# Mutations in an antibody Fv against a GntR family regulator

The target is a DNA-binding GntR family transcriptional regulator from Actinomycetes.

Target sequence: MIKWEPKYRYEEVADDLRERIHSGEFPPRTAIPAIPRIMQQYEVGRNTALHAVAVLAEEGLVVIKRSQGTFVVPPEDRPA

Starting Fv, numbered sequentially along each chain: VH: EVTLKESGPALVKPTQTLTLTCTFSGFSLSAGYARVGWIRQPPGKALEWLANINGDDNKVYNPSLKNRLTISKDTSKNQVVLTMTNMDPVDTATYYCARIHWQGFDVWGQGTMVTVSS VL: DIQMTQSPSSLSASVGDRVTITCLASEDIRNYLAWYQQKPGKAPKLLIYAAKRLQSGVPSRFSGSGSGTDYTLTISSLQPEDFATYYCQQVYSVPLTFGGGTKVEIK

The predicted pose of the binder on its target:
């Protein structure tokens, strides 16, 4: 029996967004969806969407540029 | 109740352009979260991913076929269209469209067989 | 490109057997891996996504395990309806490559 562990909703959103970035849906140096669109796509609240994006930013996969959007970091500029 | 169905010609001559339409229901590319992709399978062989498109018109192509493929959508008709130029007998395959939801192709069309020959 | 090597390419087993199928990625794919079942003349069916997560409606005898480059699909007690070809797919990097498939035959 596989041991179940709880997963916060923001982690699920972050995991999915990470796949979309890696699968090329959002090319390097382009924006991922804005917070309102993420909220709509995943049917989550603003704090959950912000937390998911913050996870990706802390990993170095995206950079948040206030008032302009959240942008995919080029592969060569990501942490190893 | 999510469904997808492929339509297009069963027979194409070498050098011609193939146009395939995926008509889907039970979800919307514009209102919700989903992507639609195309995958092909030559007879008796493995699956090959071709292209994806999302509701915000982000498009991703298999690099080995990028110069031959165009993917587009018509949100008013719930359709995704794949065009593949310069068809060759090696492109003979079953072509599938499928929805991507949560990191997998979770619902597939029945597939359409396309034969490329003179 | 990330190459996905499945083994074995085919196997025969009896109803009730534990079956293990292996998928080896040429580089770390961070659990961005899906498993599909395909019966003759039918479209593939998603079994497992994110390496370990069971798709809704899939019997619990199917499970996924592994990490990094090595991933495994396990059928804990093979049933007659499990005769099919199984494919892994990585969704970590473009192109989104499939393994070569594993044909499972019931003895």

All structures and binding effects here are computed predictions that only experiments could confirm.

## 1. Heavy p.Arg35Tyr

Heavy Arg35, in CDR-H1, forms salt bridges with target Glu19 and Glu25 and hydrogen-bonds to target Ser23, despite lying near the target's positive Arg20. With tyrosine here, the variant ranks far worse than the start. No reliable pose emerges, but a neutral ring probably cannot replace the charge pairing.

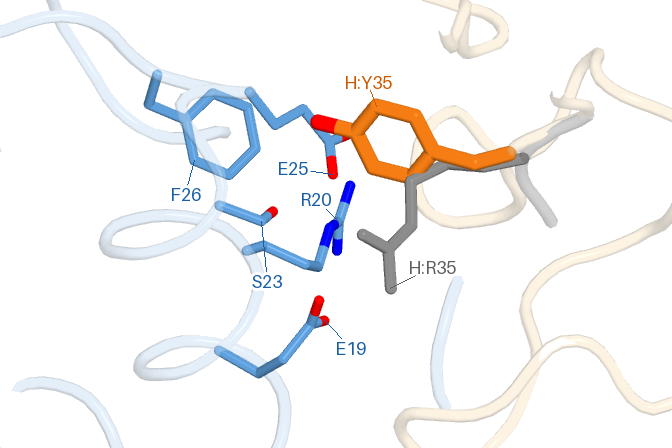
Heavy p.Arg35Tyr overlaid on the earlier pose, with the old side chain gray, the new one orange, and target residues including Glu19 and Glu25 blue. The close-ups each come from a single predicted structure, whose polar contacts are dashed; the text counts only contacts that most of the models share.

## 2. Heavy p.Arg35Val and light p.Tyr92Val

Valines replace both heavy Arg35, the glutamates' partner, and light Tyr92, which rests against target His22 from CDR-L3. The pair is predicted to be very harmful. Its contacts are uncertain; losing the salt bridges again is a plausible cause, though the missing ring may contribute.

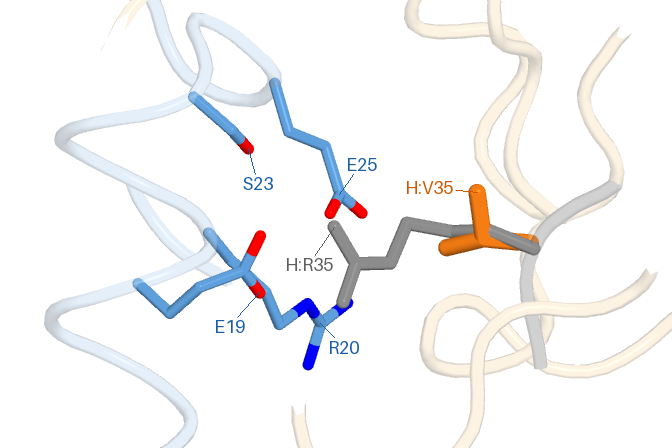
Heavy p.Arg35Val overlaid on the earlier pose, near target Glu19, Ser23 and Glu25.

## 3. Light p.Val94Ser

Light Val94, in CDR-L3, sits against target Ser23. Serine ranks worse than the starting valine. Its placement is unresolved, but a smaller, polar side chain may cover this spot less well.

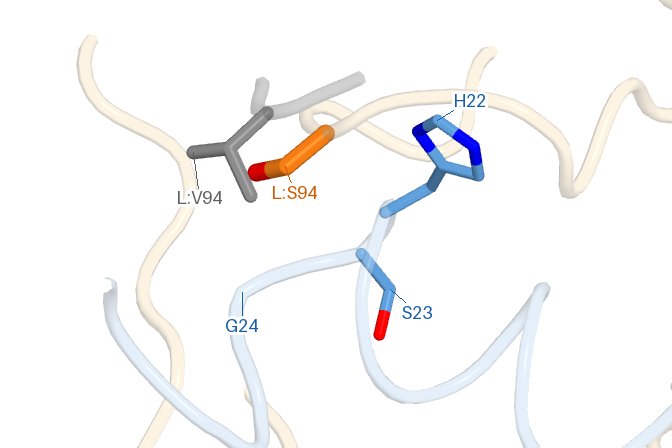
Light p.Val94Ser beside target His22, Ser23 and Gly24.

## 4. Light p.Tyr32His

In CDR-L1, light Tyr32 lies against target Arg18 and Glu19, hydrogen-bonding to that arginine and to the backbone of target Asp15. The histidine variant greatly underperforms the start in silico. Without a dependable pose, one can only infer that histidine is too short to reach the same partners.

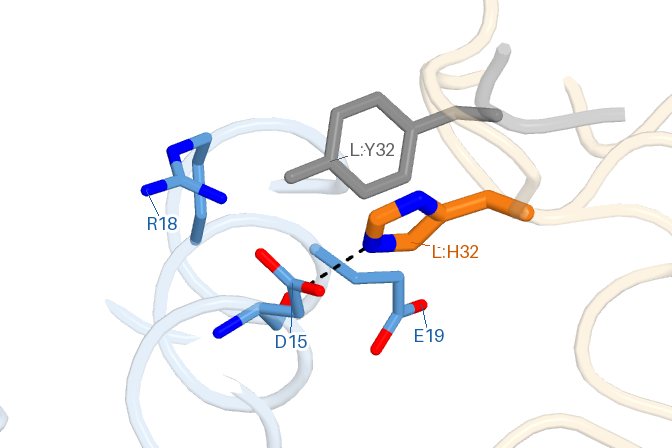
Light p.Tyr32His with target Asp15, Arg18 and Glu19.

## 5. Heavy p.Val60Gly and light p.Ser93Phe

Heavy Val60, in CDR-H2, leans on target Gly24 and Glu25, while light Ser93, in CDR-L3, only grazes target His22. This variant ranks far worse than the start and cannot be placed with confidence. Glycine may remove useful packing, or phenylalanine may crowd the loop.

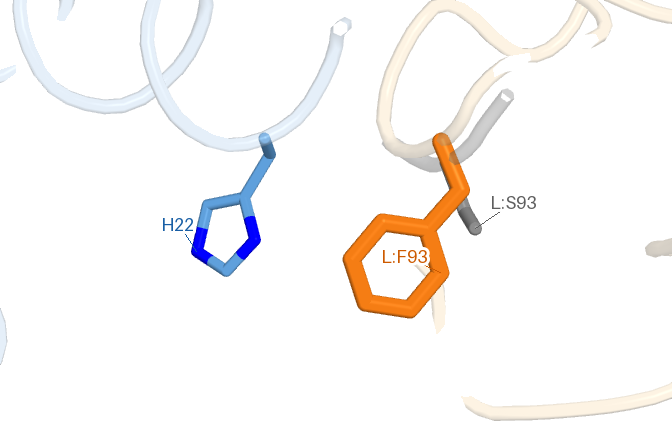
Light p.Ser93Phe superimposed on the earlier pose, beside target His22.

## 6. Heavy p.Val60Asn and light p.Tyr32Arg

These mutations replace the heavy-chain valine beside target Gly24 and Glu25 and the light-chain tyrosine that engages target Asp15, Arg18 and Glu19. Together they are predicted to be strongly harmful. The new geometry is unclear, but arginine sacrifices the ring and could repel target Arg18, while asparagine may pack poorly.

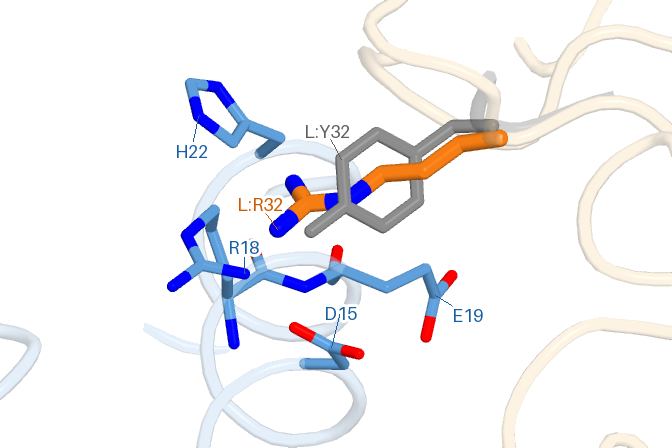
Light p.Tyr32Arg overlaid on the earlier pose, near target Asp15, Arg18 and Glu19.

## 7. Heavy p.Asn54Arg and heavy p.Trp102Tyr

Heavy Asn54, in CDR-H2, hydrogen-bonds to target Glu25, and heavy Trp102, in CDR-H3, spreads across target Arg9, Glu12, Asp16 and Tyr42. Replacing both ranks far worse than the start. No trustworthy pose results; arginine may be too long for its site, and tyrosine offers less surface than tryptophan.

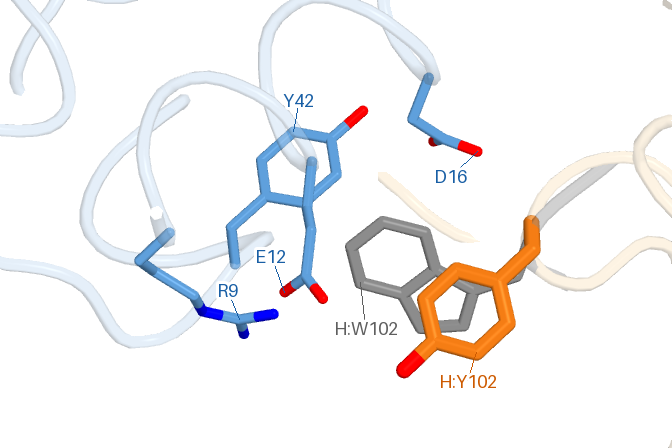
Heavy p.Trp102Tyr set on the earlier pose, among target Arg9, Glu12, Asp16 and Tyr42.

## 8. Heavy p.Tyr33Gln and heavy p.Gln103His

Heavy Tyr33, in CDR-H1, nestles among target Asp16, Arg20, Gln41 and Tyr42, hydrogen-bonding to the aspartate. Heavy Gln103, in CDR-H3, touches target Glu19. In silico, the variant underperforms the start by a wide margin. Its contacts are undetermined, and although the lost tyrosine packing is a likely cause, neither mutation is tested alone.

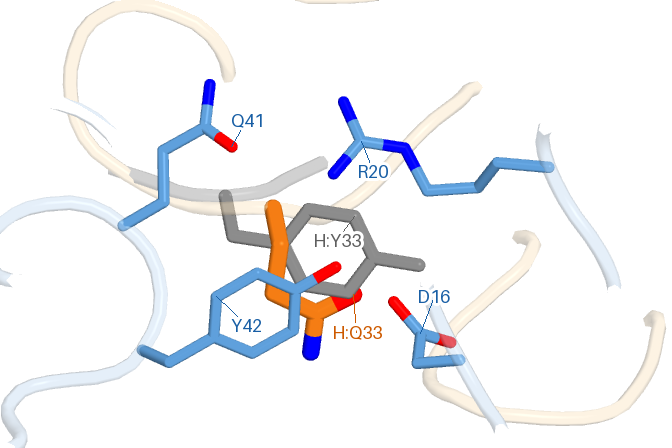
Heavy p.Tyr33Gln with target Asp16, Arg20, Gln41 and Tyr42.

## 9. Heavy p.Asn58Val

Heavy Asn58, in CDR-H2, lies against target Glu25 and Phe26. Valine here is predicted to be very harmful. No settled pose explains why, but the loop may need asparagine's polarity or its tolerance for unusual backbone angles.

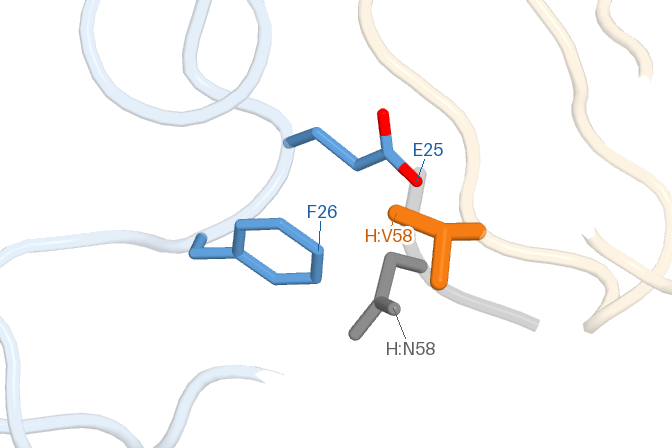
Heavy p.Asn58Val beside target Glu25 and Phe26.

## 10. Heavy p.Trp102Arg and heavy p.Gln103Leu

Heavy Trp102 covers target Arg9, Glu12, Asp16 and Tyr42, and its neighbour Gln103 meets target Glu19. The double mutation ranks worse than the start, with no clear binding geometry. Arginine might suit the nearby acids without replacing the broad indole surface, and leucine's share is unknown.

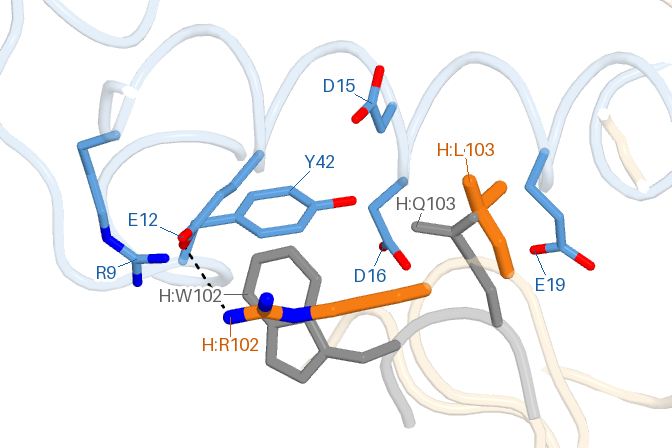
Heavy p.Trp102Arg and p.Gln103Leu near target Glu12, Asp16, Glu19 and Tyr42.

## 11. Heavy p.Asn58Lys and light p.Val91Leu

Heavy Asn58 contacts target Glu25 and Phe26, while light Val91, in CDR-L3, abuts target Glu19. Against the start, this pair ranks far worse. The pose is uncertain, but variant 9 makes the loss of asparagine the likelier cause.

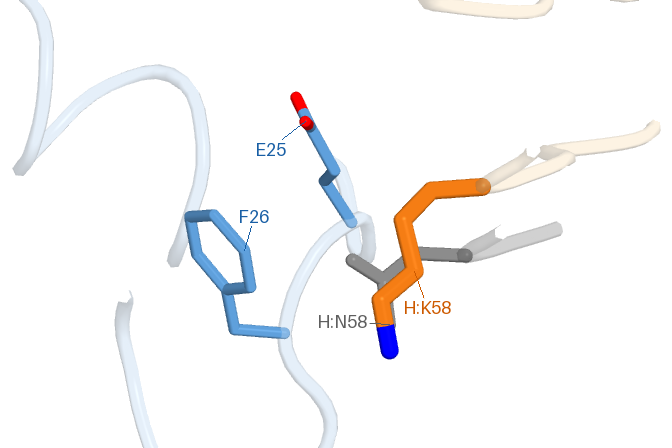
Heavy p.Asn58Lys next to target Glu25 and Phe26.

## 12. Heavy p.Trp102Tyr and light p.Tyr32His

Both aromatic side chains shrink: heavy Trp102, over target Arg9, Glu12, Asp16 and Tyr42, and light Tyr32, by target Asp15, Arg18 and Glu19. The variant underperforms severely in silico and yields no reliable contacts. The histidine could account for this, as variant 4 suggests, so the heavy mutation's cost remains open.

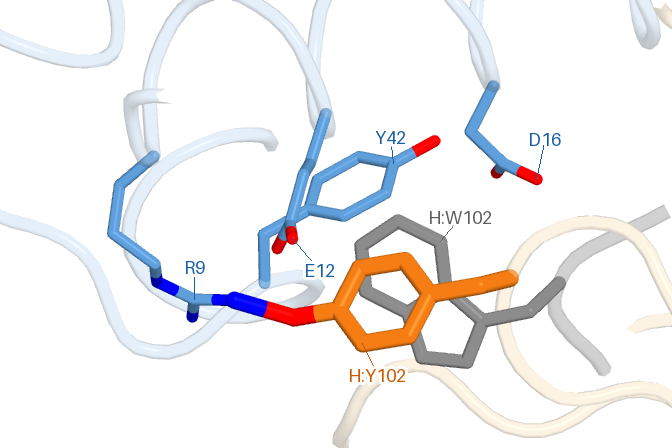
Heavy p.Trp102Tyr with target Arg9, Glu12, Asp16 and Tyr42.

## 13. Heavy p.Asn54Lys and light p.Arg53Asn

Heavy Asn54 hydrogen-bonds to target Glu25. Light Arg53, in CDR-L2, forms a salt bridge with target Glu12 but also sits near the target's positive Lys7. The combination is predicted to be highly harmful, leaving the start as the best design so far. With the pose unresolved, either the lost salt bridge or a poorly fitting lysine could be responsible.

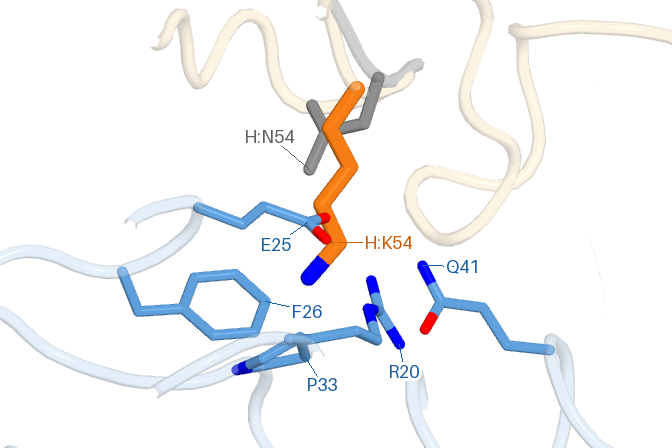
Heavy p.Asn54Lys overlaid on the earlier pose, near target Arg20, Glu25 and Phe26.

## 14. Heavy p.Ala31Lys and heavy p.Gly104Ala

Heavy Ala31, in CDR-H1, makes a backbone hydrogen bond to target Gln40, whereas heavy Gly104, in CDR-H3, has no persistent target contact. The variant ranks better than the start, and both mutations are carried forward.

Heavy Lys31 merely brushes target Arg37, Gln40 and Gln41, and heavy Ala104 gains no lasting contact, so the contacts do not explain the result. Alanine might steady the loop, but neither mutation can be credited alone.

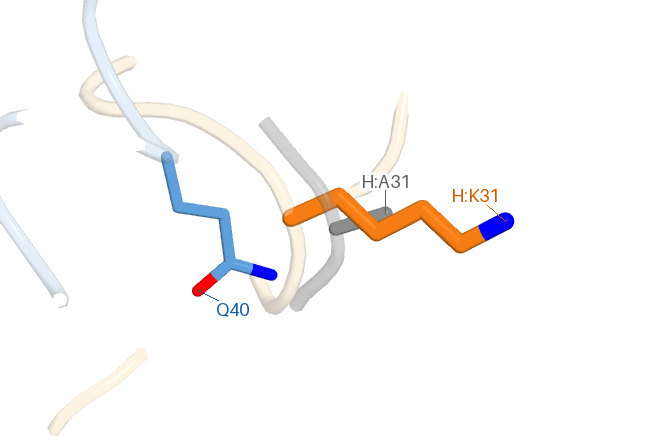
Heavy p.Ala31Lys beside target Gln40.

## 15. Light p.Val91Leu

Light Val91, which touches target Glu19, now becomes leucine without an accompanying mutation. This outperforms variant 14 in silico and becomes the best design so far. Leucine meets the same glutamate, perhaps filling the space beside it more fully. That points further toward heavy p.Asn58Lys as the problem in variant 11, although the backgrounds differ.

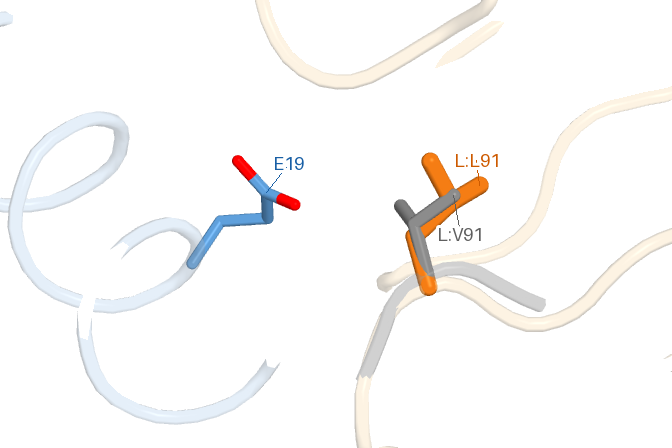
Light p.Val91Leu against target Glu19.

## 16. Heavy p.Asn58Pro and heavy p.Gln103Val

In the best design so far, heavy Asn58 contacts target Glu25 and Phe26, and heavy Gln103 lies against target Asp16 and Glu19. Mutating both ranks far worse, so variant 15 stays. No dependable structure emerges; proline may distort CDR-H2, and valine lacks glutamine's reach and polarity.

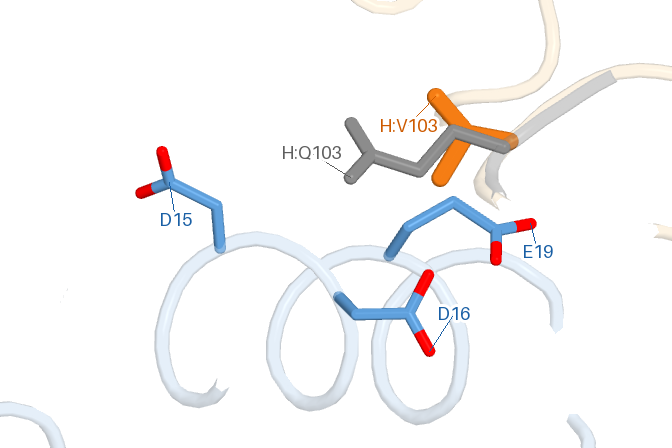
Heavy p.Gln103Val superimposed on the earlier pose, near target Asp15, Asp16 and Glu19.

## 17. Light p.Leu91Ile and light p.Tyr92Phe

Light Leu91 rests on target Glu19, and light Tyr92 on target His22. Relative to variant 15, the pair is predicted to be helpful, and both mutations are kept.

The new residues retain the same partners, suggesting that the tyrosine hydroxyl is dispensable and the fit may be snugger. Elsewhere, light Arg53 no longer lies close to target Lys7, which may ease repulsion. The contributions cannot be separated.

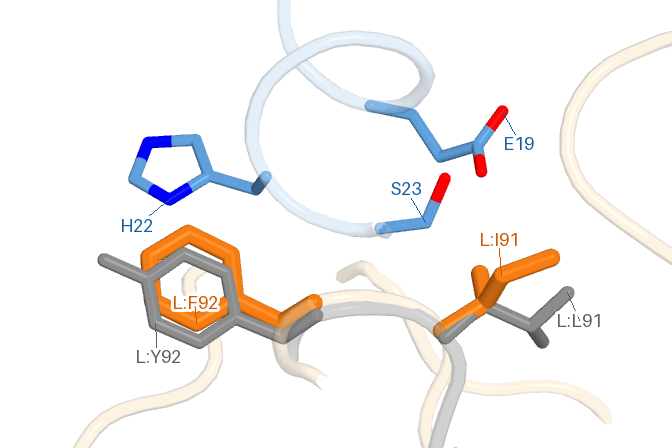
Light p.Leu91Ile and p.Tyr92Phe with target Glu19, His22 and Ser23.

## What this target wants from a binder

Variant 17 is the best overall, carrying heavy p.Ala31Lys and p.Gly104Ala with light p.Val91Ile and p.Tyr92Phe. It ranks far better than the start, and its interface is predicted with moderate confidence.

Final sequence: VH: EVTLKESGPALVKPTQTLTLTCTFSGFSLSKGYARVGWIRQPPGKALEWLANINGDDNKVYNPSLKNRLTISKDTSKNQVVLTMTNMDPVDTATYYCARIHWQAFDVWGQGTMVTVSS VL: DIQMTQSPSSLSASVGDRVTITCLASEDIRNYLAWYQQKPGKAPKLLIYAAKRLQSGVPSRFSGSGSGTDYTLTISSLQPEDFATYYCQQIFSVPLTFGGGTKVEIK

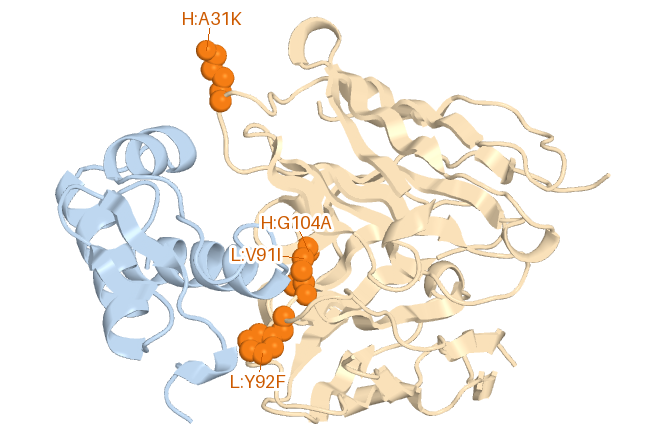
The final complex, with the target pale blue, the binder pale orange, and side chains that differ from the start as orange spheres.

The predictions favor arginine at heavy 35 to pair with target Glu19 and Glu25, tyrosine at light 32 to reach target Asp15 and Arg18, and asparagine at heavy 58 beside target Glu25 and Phe26. They also support keeping the broad rings of heavy Tyr33 and Trp102 around target Asp16 and Tyr42, along with heavy Asn54, Val60 and Gln103, though that evidence comes only from paired mutations.

In light CDR-L3, they favor nonpolar packing: leucine or isoleucine at 91 against target Glu19, an aromatic ring at 92 against target His22, and valine at 94 against target Ser23. Heavy Lys31 and Ala104 are favored as a pair.

The predictions discourage replacing the central aromatics with smaller or non-aromatic residues, or adding positive charge simply because an acid is nearby: every variant with lysine or arginine at heavy 54, 58 or 102 ranks worse, albeit always alongside another mutation.